Mutating a minibinder against a DUF6950 domain-containing protein

The target was a DUF6950 domain-containing protein from Sphingomonadales, or possibly one domain of it: MAQHRDIDALIAWLESVARRPFSWRSLHCAAYAAQAVKAQGGGNPMAGIVCRSKGAAHATLAAEGGMEAAVDRRLVRIPPALASRGDIAGVPDDEFGVRLLVVEGATLVGPGVTGAQRLPRSMMTMAWSAMPGGDA

The starting design was an 85-residue minibinder: MSERRIERAERVMRILARRYGLAERYDREDLRENAVEQLESLEEFDKVMEWVRKNLGISPEKFRRYEEENREFDREFQRLLARLR

Computed backbone of the complex, before any changes:
């Protein structure tokens, strides 16, 4: 079992995508969250999921029962107050039900039209641990 | 907000993190940031929840669930914080 979280790798990855805009083919919110989890050593939570368009995203999420249910099957749900750097935040969203972002601390970060977009931590209503196993 | 109150909040956050199996994930800076955010939320809980309701497009049923979960956590946080006094 993978036993440690690589925060330096997470930070390096966040910097590498800071100017990369949202893309349905490669950097939508679920891909962003999955890549952040992978950068920390958490594996690939999008294994078996192919999503290269807005329509494919809607179809995939419908088959999963929604974004919240899809993430619940893949990561461990935690209280928002206990989410830390690298964990995954959920913010309610009119289009997809839930928008996923990565916790930085006082901010949540995800892909935006012109690059990384940040929201206040207080907007998080849901959270999941990036590392389902033990720490170290 | 005083340094002493933040330090007590950090200790409470470690207790709660342990209950959720998360204690080994936190370095001290993570606990401090979470504690500061929790103290700020605690002091303005109703205002924060109203902002969420107005700004995030949540159905009434979903909002009620989120509010209940946060209120339950906040009550336990406050209870533990008072006990460290």
């Amino acid at each position: 079992m993978a036993q440690h979280r690589d925060i330096d790798a997470l930070i390096a990855w966040l910097e590498s995508v800071a100017r990369r805009p949202f893309s349905w083919r490669s950097l939508h919110c679920a891909a962003y969250a999955a890549q952040a989890v992978k950068a920390q050593g958490g594996g690939n939570p999008m294994a078996g999921i192919v999503c290269r368009s807005k329509g494919a995203a809607h179809a995939t999420l419908a088959a999963e029962g929604g974004m919240e249910a899809a993430v619940d099957r893949r990561l461990v749900r935690i209280p928002p107050a206990l989410a830390s750097r690298g964990d995954i935040a959920g913010v309610p969203d009119d289009e997809f039900g839930v928008r996923l972002l990565v916790v930085e601390g006082a901010t949540l970060v995800g892909p935006g039209v012109t690059g990384a977009q940040r929201l206040p931590r207080s907007m998080m209503t849901m959270a999941w641990s990036a590392m389902p196993g033990g720490d170290a | 907000m005083s340094e002493r109150r933040i330090e007590r909040a950090e200790r409470v956050m470690r207790i709660l993190a342990r209950r959720y199996g998360l204690a080994e994930r936190y370095d001290r800076e993570d606990l401090r940031e979470n504690a500061v955010e929790q103290l700020e939320s605690l002091e303005e809980f109703d205002k924060v929840m109203e902002w969420v309701r107005k700004n995030l497009g949540i159905s009434p049923e979903k909002f009620r669930r989120y509010e209940e979960e946060n209120r339950e956590f906040d009550r336990e946080f406050q209870r533990l914080l008072a006990r460290l006094r």

This design had three helical segments and no reliably modelled position on the target. All structures and binding outcomes here were computed predictions, not measurements. Each variant was made from, and compared with, the best design up to that point, called the parent sequence.

1. With Y to L at position 26 in place, the binder was predicted to far outperform the starting design. It now took up a defined pose, with L26, in a loop, just grazing target L82 and S84. Such light contact hardly explained the gain, though the smaller side chain may have let the binder settle against the target. L26 was carried forward.

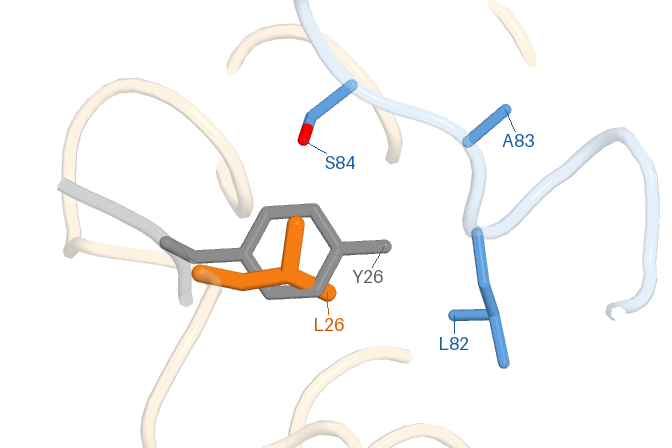
Y to L at binder position 26 near target L82, A83 and S84, with the old side chain gray, the new one orange and target residues blue. Only one of the repeated predictions is pictured each time, with dashes for its possible hydrogen bonds; the text follows the consensus of the predictions, so the two can differ.

2. The next variant combined Y to A at position 20, D to L at 30, Q to F at 38 and F to I at 73. Predicted affinity fell sharply, and no dependable pose remained. Binder Y20 (helix 1) and F73 (helix 3) had both rested on target P79 and L82, whereas D30 and Q38 only skimmed the surface. Removing both rings from this nonpolar patch was a plausible cause, though no mutation was isolated. The parent sequence stayed.

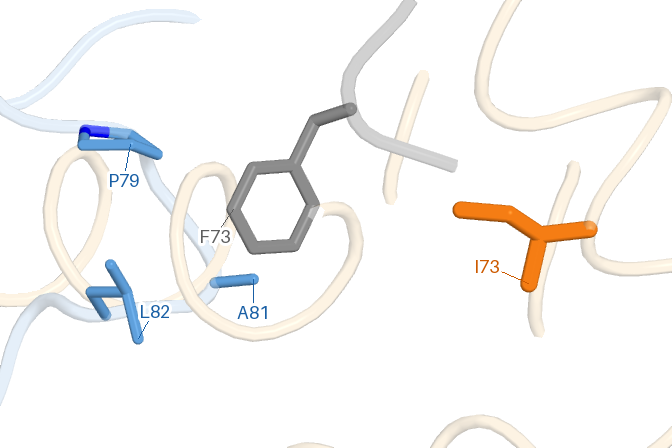
F to I at position 73, with the variant laid onto the earlier pose beside target P79, A81 and L82.

3. For the binder carrying Y to H at position 20, Q to Y at 38, N to Q at 70 and Q to R at 78, modelled association was strongly disfavored relative to the parent sequence. Its placement became uncertain. Histidine offered a smaller, more polar ring to target P79 and L82, and glutamine may have been too long to keep the hydrogen bond from binder N70 to the target T125 backbone. The effects could not be separated, and none of the mutations was kept.

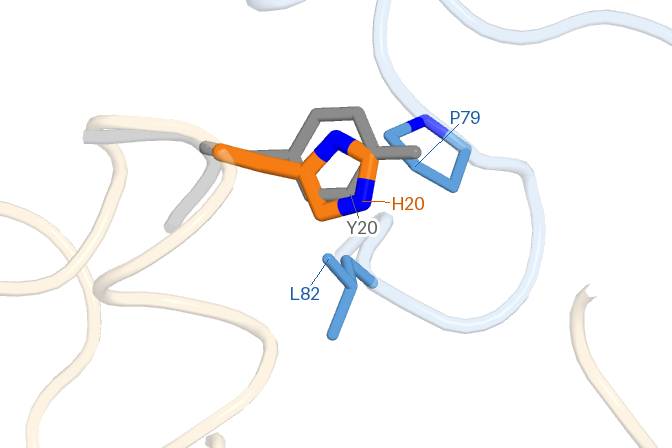
Y to H at position 20, near target P79 and L82.

4. L to I at position 16 was evaluated alone, and the result was predicted to be a much looser binder, without a settled pose. L16 had only brushed target L82, so that contact explained little. Isoleucine branches close to the backbone and suits helices less well, which may have disturbed helix 1. Leucine was retained.

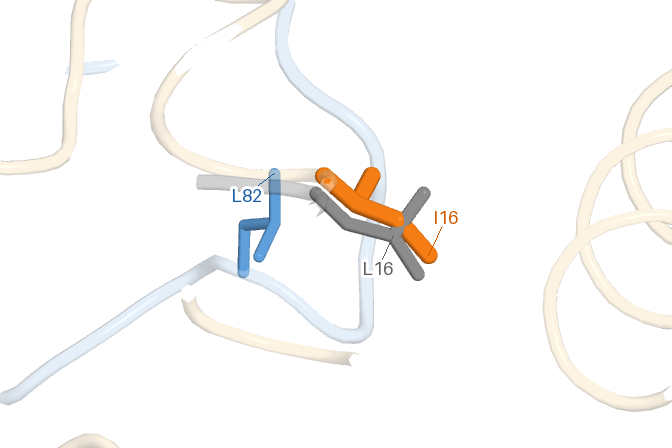
L to I at position 16, near target L82.

5. With E to N at position 37, the binder outperformed the parent sequence in the prediction. E37, in helix 2, had lain against target A106 and R121, while the shorter, neutral asparagine kept to R121. Elsewhere, binder M13 came to rest on target L82, and binder N34 lost a hydrogen bond to the target A83 backbone. A small shift toward nonpolar packing may have accounted for the gain. N37 was carried forward.

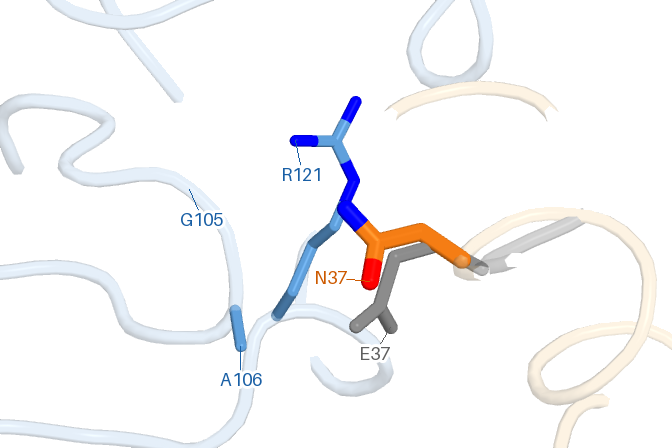
E to N at position 37, near target G105, A106 and R121.

6. Next came N to H at position 34, in helix 2. Computed affinity worsened. Asparagine had lightly touched target A81, L82, A83 and R121. Histidine pressed against L82, A83 and S84, and made hydrogen bonds to S84 and the L82 backbone. The added contacts did not explain the loss, although burying a polar ring can cost more in displaced water than its bonds repay. The mutation was dropped.

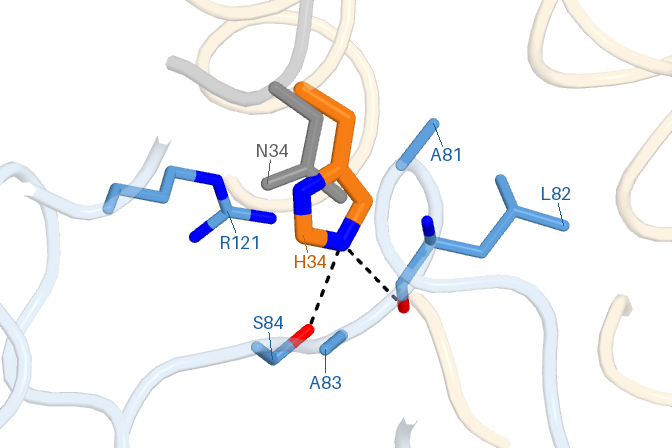
N to H at position 34, near target A81, L82, A83, S84 and R121.

7. For the variant with N to T at position 55 and L to Y at 56, predicted association was less favorable than for the parent sequence. Loop residue L56 had lain on target P92 and D94, but tyrosine sat on M123 instead. Position 55 lost its faint touch on target D94, and binder G57 lost its backbone hydrogen bond to that residue. Binder V52 replaced V48 on target M123, and binder F63 reached target P92. This rearranged fit was apparently poorer, and neither mutation was kept.

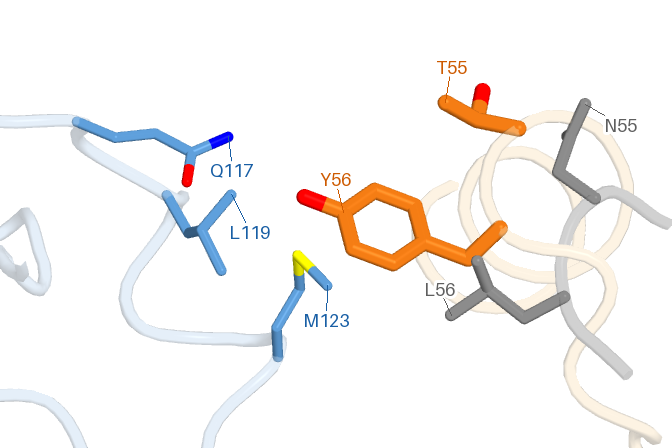
L to Y at position 56 and N to T at 55, with the old binder laid onto the new pose near target Q117, L119 and M123.

8. L to I at position 22 was evaluated with E to L at 33, giving a binder expected to hold the target far more loosely. The model could no longer place it with confidence. Loop residue L22 had nestled against target I78 and L82, while E33 merely skirted target E104, G105 and A106. Reshaping the closely packed side chain seemed the likelier cause. Both mutations were discarded.

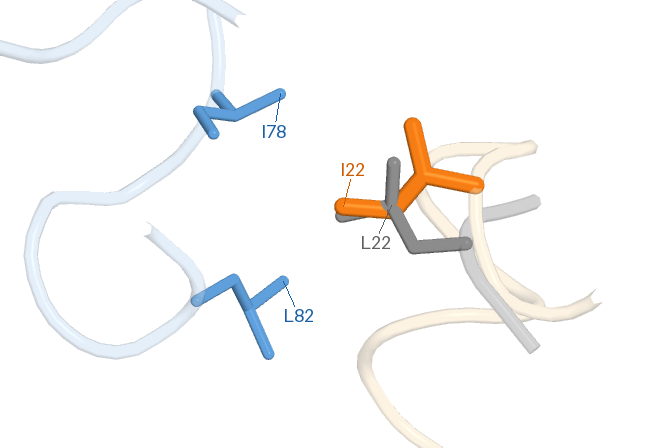
L to I at position 22, near target I78 and L82.

9. With L to V at position 16 and R to W at 65, the binder fell far below the parent sequence in predicted binding and lacked a reliable pose. R65, in helix 3, had formed a salt bridge with target E68, despite lying near the positive target R77. Tryptophan could not supply that charge. Valine also shared the early branching of the isoleucine in variant 4, so either mutation might have sufficed. Neither was kept.

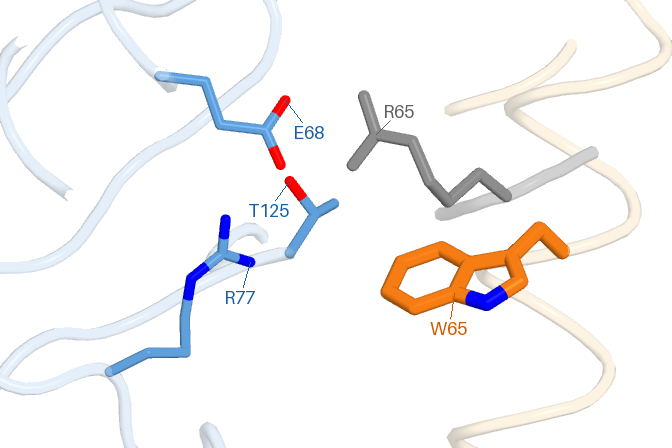
R to W at position 65, near target E68, R77 and T125.

10. This variant paired Y to Q at position 20 with N to F at 37. Modelled affinity dropped steeply, leaving no clear pose. Glutamine took the aromatic ring away from target P79 and L82, and phenylalanine put a bulky one where asparagine had met target R121. Every replacement of Y20 had now accompanied a large loss, though always with other mutations. The parent sequence was unchanged.

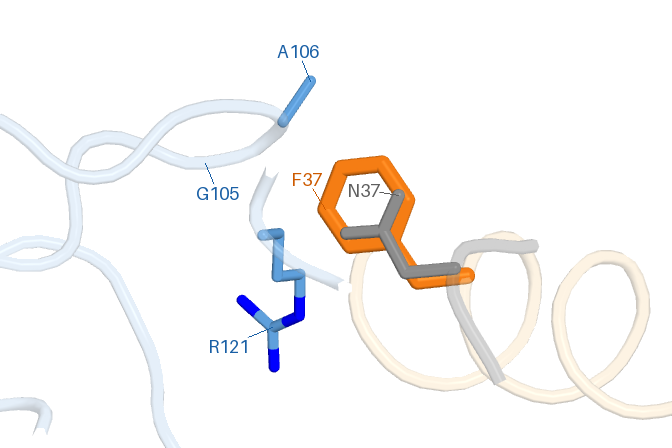
N to F at position 37, near target G105, A106 and R121.

11. For the binder carrying N to L at position 34 and V to I at 52, association was predicted to be favored over the parent sequence. L34 packed against target L82, where asparagine had made only glancing contact. I52 stayed on target P92, and binder I58 joined it there. Unlike the earlier histidine, leucine met L82 with no polar atoms to bury, which may have helped, but the credit belonged to the pair. Both mutations were carried forward.

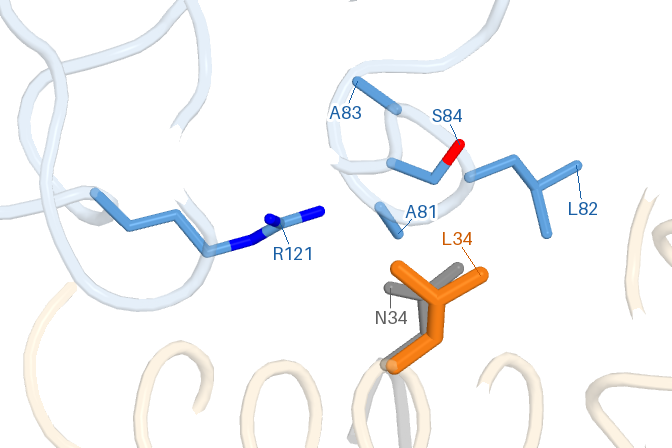
N to L at position 34, near target A81, L82, A83, S84 and R121.

12. E to D at position 24 and Q to E at 78 were evaluated together, and the binder was predicted to be about as tight as the parent sequence. Loop residue E24 had grazed target M1, and aspartate grazed M1 and A2. Position 78 made no lasting target contact in either form. Both sites appeared too peripheral to matter much, and the parent sequence stayed.

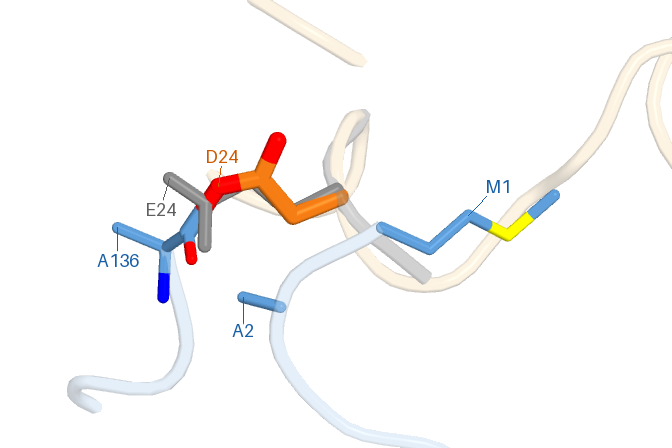
E to D at position 24, near target M1, A2 and A136.

13. With E to R at position 33 and F to L at 73, the binder was computed to underperform the parent sequence by a wide margin. In the parent sequence's model, E33 formed a salt bridge with target R85, so arginine turned an attraction into a likely repulsion. Leucine at 73 reached only target P79, where phenylalanine had also covered A81 and L82. Binder L16 gained packing on L82, evidently too little to compensate. Either mutation could have hurt, and both were dropped.

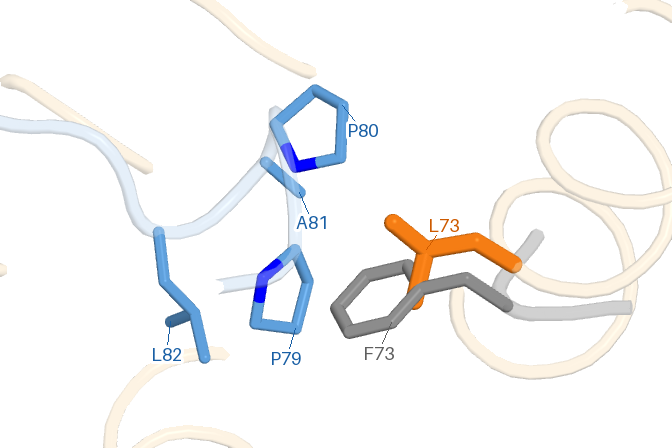
F to L at position 73, near target P79, P80, A81 and L82.

14. The next mutation was R to A at position 85, the binder's C-terminal residue. Predicted affinity was essentially maintained. Neither side chain engaged the target consistently, so this charge seemed dispensable. With nothing gained, the parent sequence stayed.

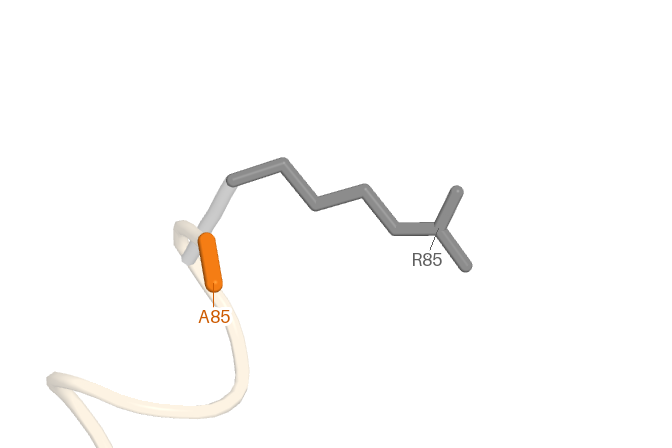
R to A at position 85, with no target residue close enough to draw.

15. For the binder carrying K to R at position 47, W to Y at 51, I to V at 58 and N to L at 70, modelled association was favored over the parent sequence. L70 traded asparagine's hydrogen bond to the target T125 backbone for packing on P80 and T125. Y51 still lay on target M123, V58 still lay on target P92, and position 47 remained out of steady contact. Binder I52 moved from P92 to M123, while binder R25 and L56 lost their packing on target M131 and D94, respectively. A better nonpolar fit was plausible, but no single mutation could be credited. All four were carried forward.

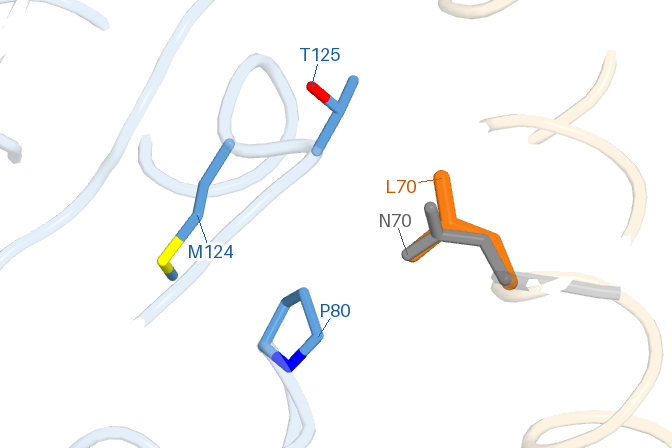
N to L at position 70, near target P80, M124 and T125.

16. V to A at position 48 was evaluated with L to Y at 70, and the binder was expected to be roughly as tight as the parent sequence. Alanine still met target S122 and M123, but tyrosine gave up the packing on target P80 and T125. Binder M13 lost contact with target A81, and binder Y66 lost its hydrogen bond to target E68. In return, binder I52 regained target P92 and the binder G57 backbone bonded to target D94. These changes may have cancelled, suggesting that L70 was not indispensable. Neither mutation was adopted.

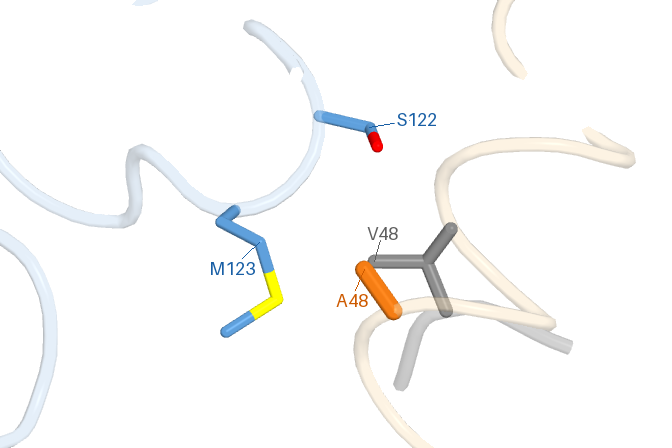
V to A at position 48, near target S122 and M123.

17. With only Q to E at position 78, the binder about matched the parent sequence in predicted binding. As in variant 12, this helix 3 position had no persistent target contact, and the added charge seemed to go unfelt. Glutamine was retained.

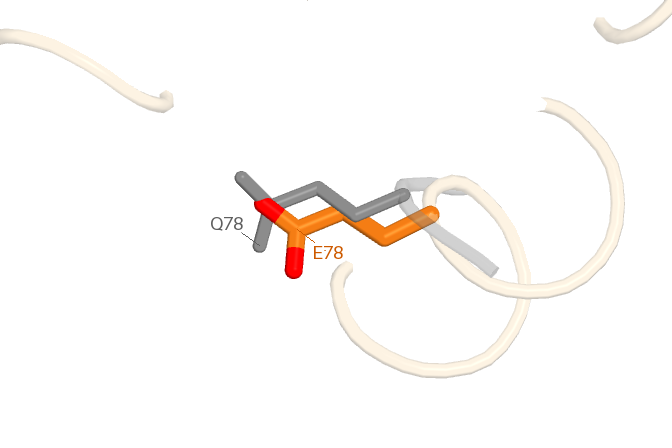
Q to E at position 78, with no target residue close enough to draw.

18. Then came E to L at position 33, by itself. Computed affinity held about level. Leucine lost glutamate's slight contact with target E104, G105 and A106. Binder D30 formed a salt bridge with target R85, and binder R25 formed one with target D87 while nearing the like-charged target R5. This tolerance pointed to position 22 as the trouble in variant 8, although the parent sequence had since changed. The mutation was not kept.

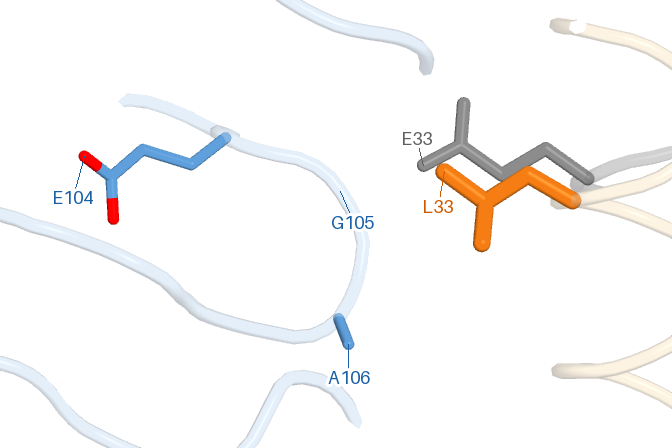
E to L at position 33, near target E104, G105 and A106.

19. For the binder carrying L to N at position 34, N to Y at 37, I to V at 52 and L to Q at 70, predicted association was heavily disfavored relative to the parent sequence. N34 made hydrogen bonds to the target backbone at A81, L82 and A83. Y37 spread over target G105, A106 and R121 and bonded to the A106 backbone, and binder D30 packed on target S84. However, V52 let go of target M123, Q70 scarcely reached target P80, and binder Y66 lost its bond to target E68. The new polar contacts apparently failed to repay the lost packing, and the parent sequence stayed.

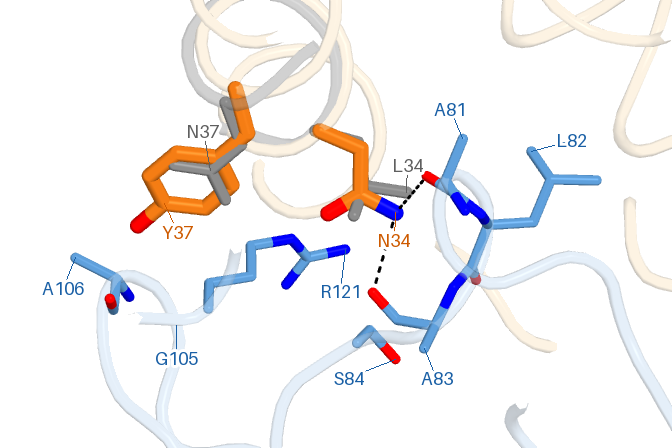
L to N at position 34 and N to Y at 37, near target A81 to S84, G105, A106 and R121.

The best design overall was variant 15, which had a confidently modelled interface and was predicted to bind far better than the starting design. It carried L26, L34, N37, R47, Y51, I52, V58 and L70: MSERRIERAERVMRILARRYGLAERLDREDLRELAVNQLESLEEFDRVMEYIRKNLGVSPEKFRRYEEELREFDREFQRLLARLR

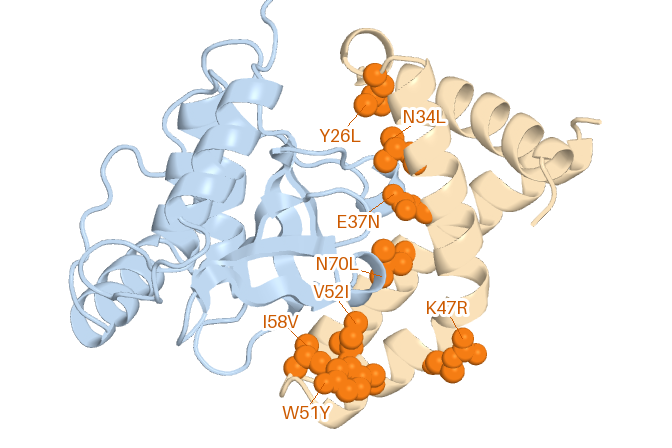
The whole final complex, with the target pale blue, the binder pale orange and side chains that differ from the start as orange spheres.

For this target, the predictions favored close nonpolar packing on two patches. The first, target I78 to L82, was covered by binder M13, Y20, L22, L34 and F73, with L70 reaching P80 and T125. Aromatic rings at 20 and 73 and leucine at 22 and 34 were preferred, though most of that evidence came from combined mutations. The second, around target P92 and M123, took nonpolar or aromatic side chains at binder positions 48, 51, 52, 56 and 58. Binder Y66 packed on target P92, T125 and M126 and, with the positive R65, gave target E68 polar partners. Leucine was favored at binder positions 16 and 26, and a small, neutral asparagine at 37, against target R121.

The predictions argued against early-branching side chains at binder position 16, histidine at 34 and, less certainly, a positive charge at 33 or large rings at 37 and 56. Changes at binder positions 24, 78 and 85 offered little. Extra hydrogen bonds along target A81 to S84 brought no predicted benefit in the variants that made them, and the models favored keeping that stretch covered with well-fitting nonpolar side chains.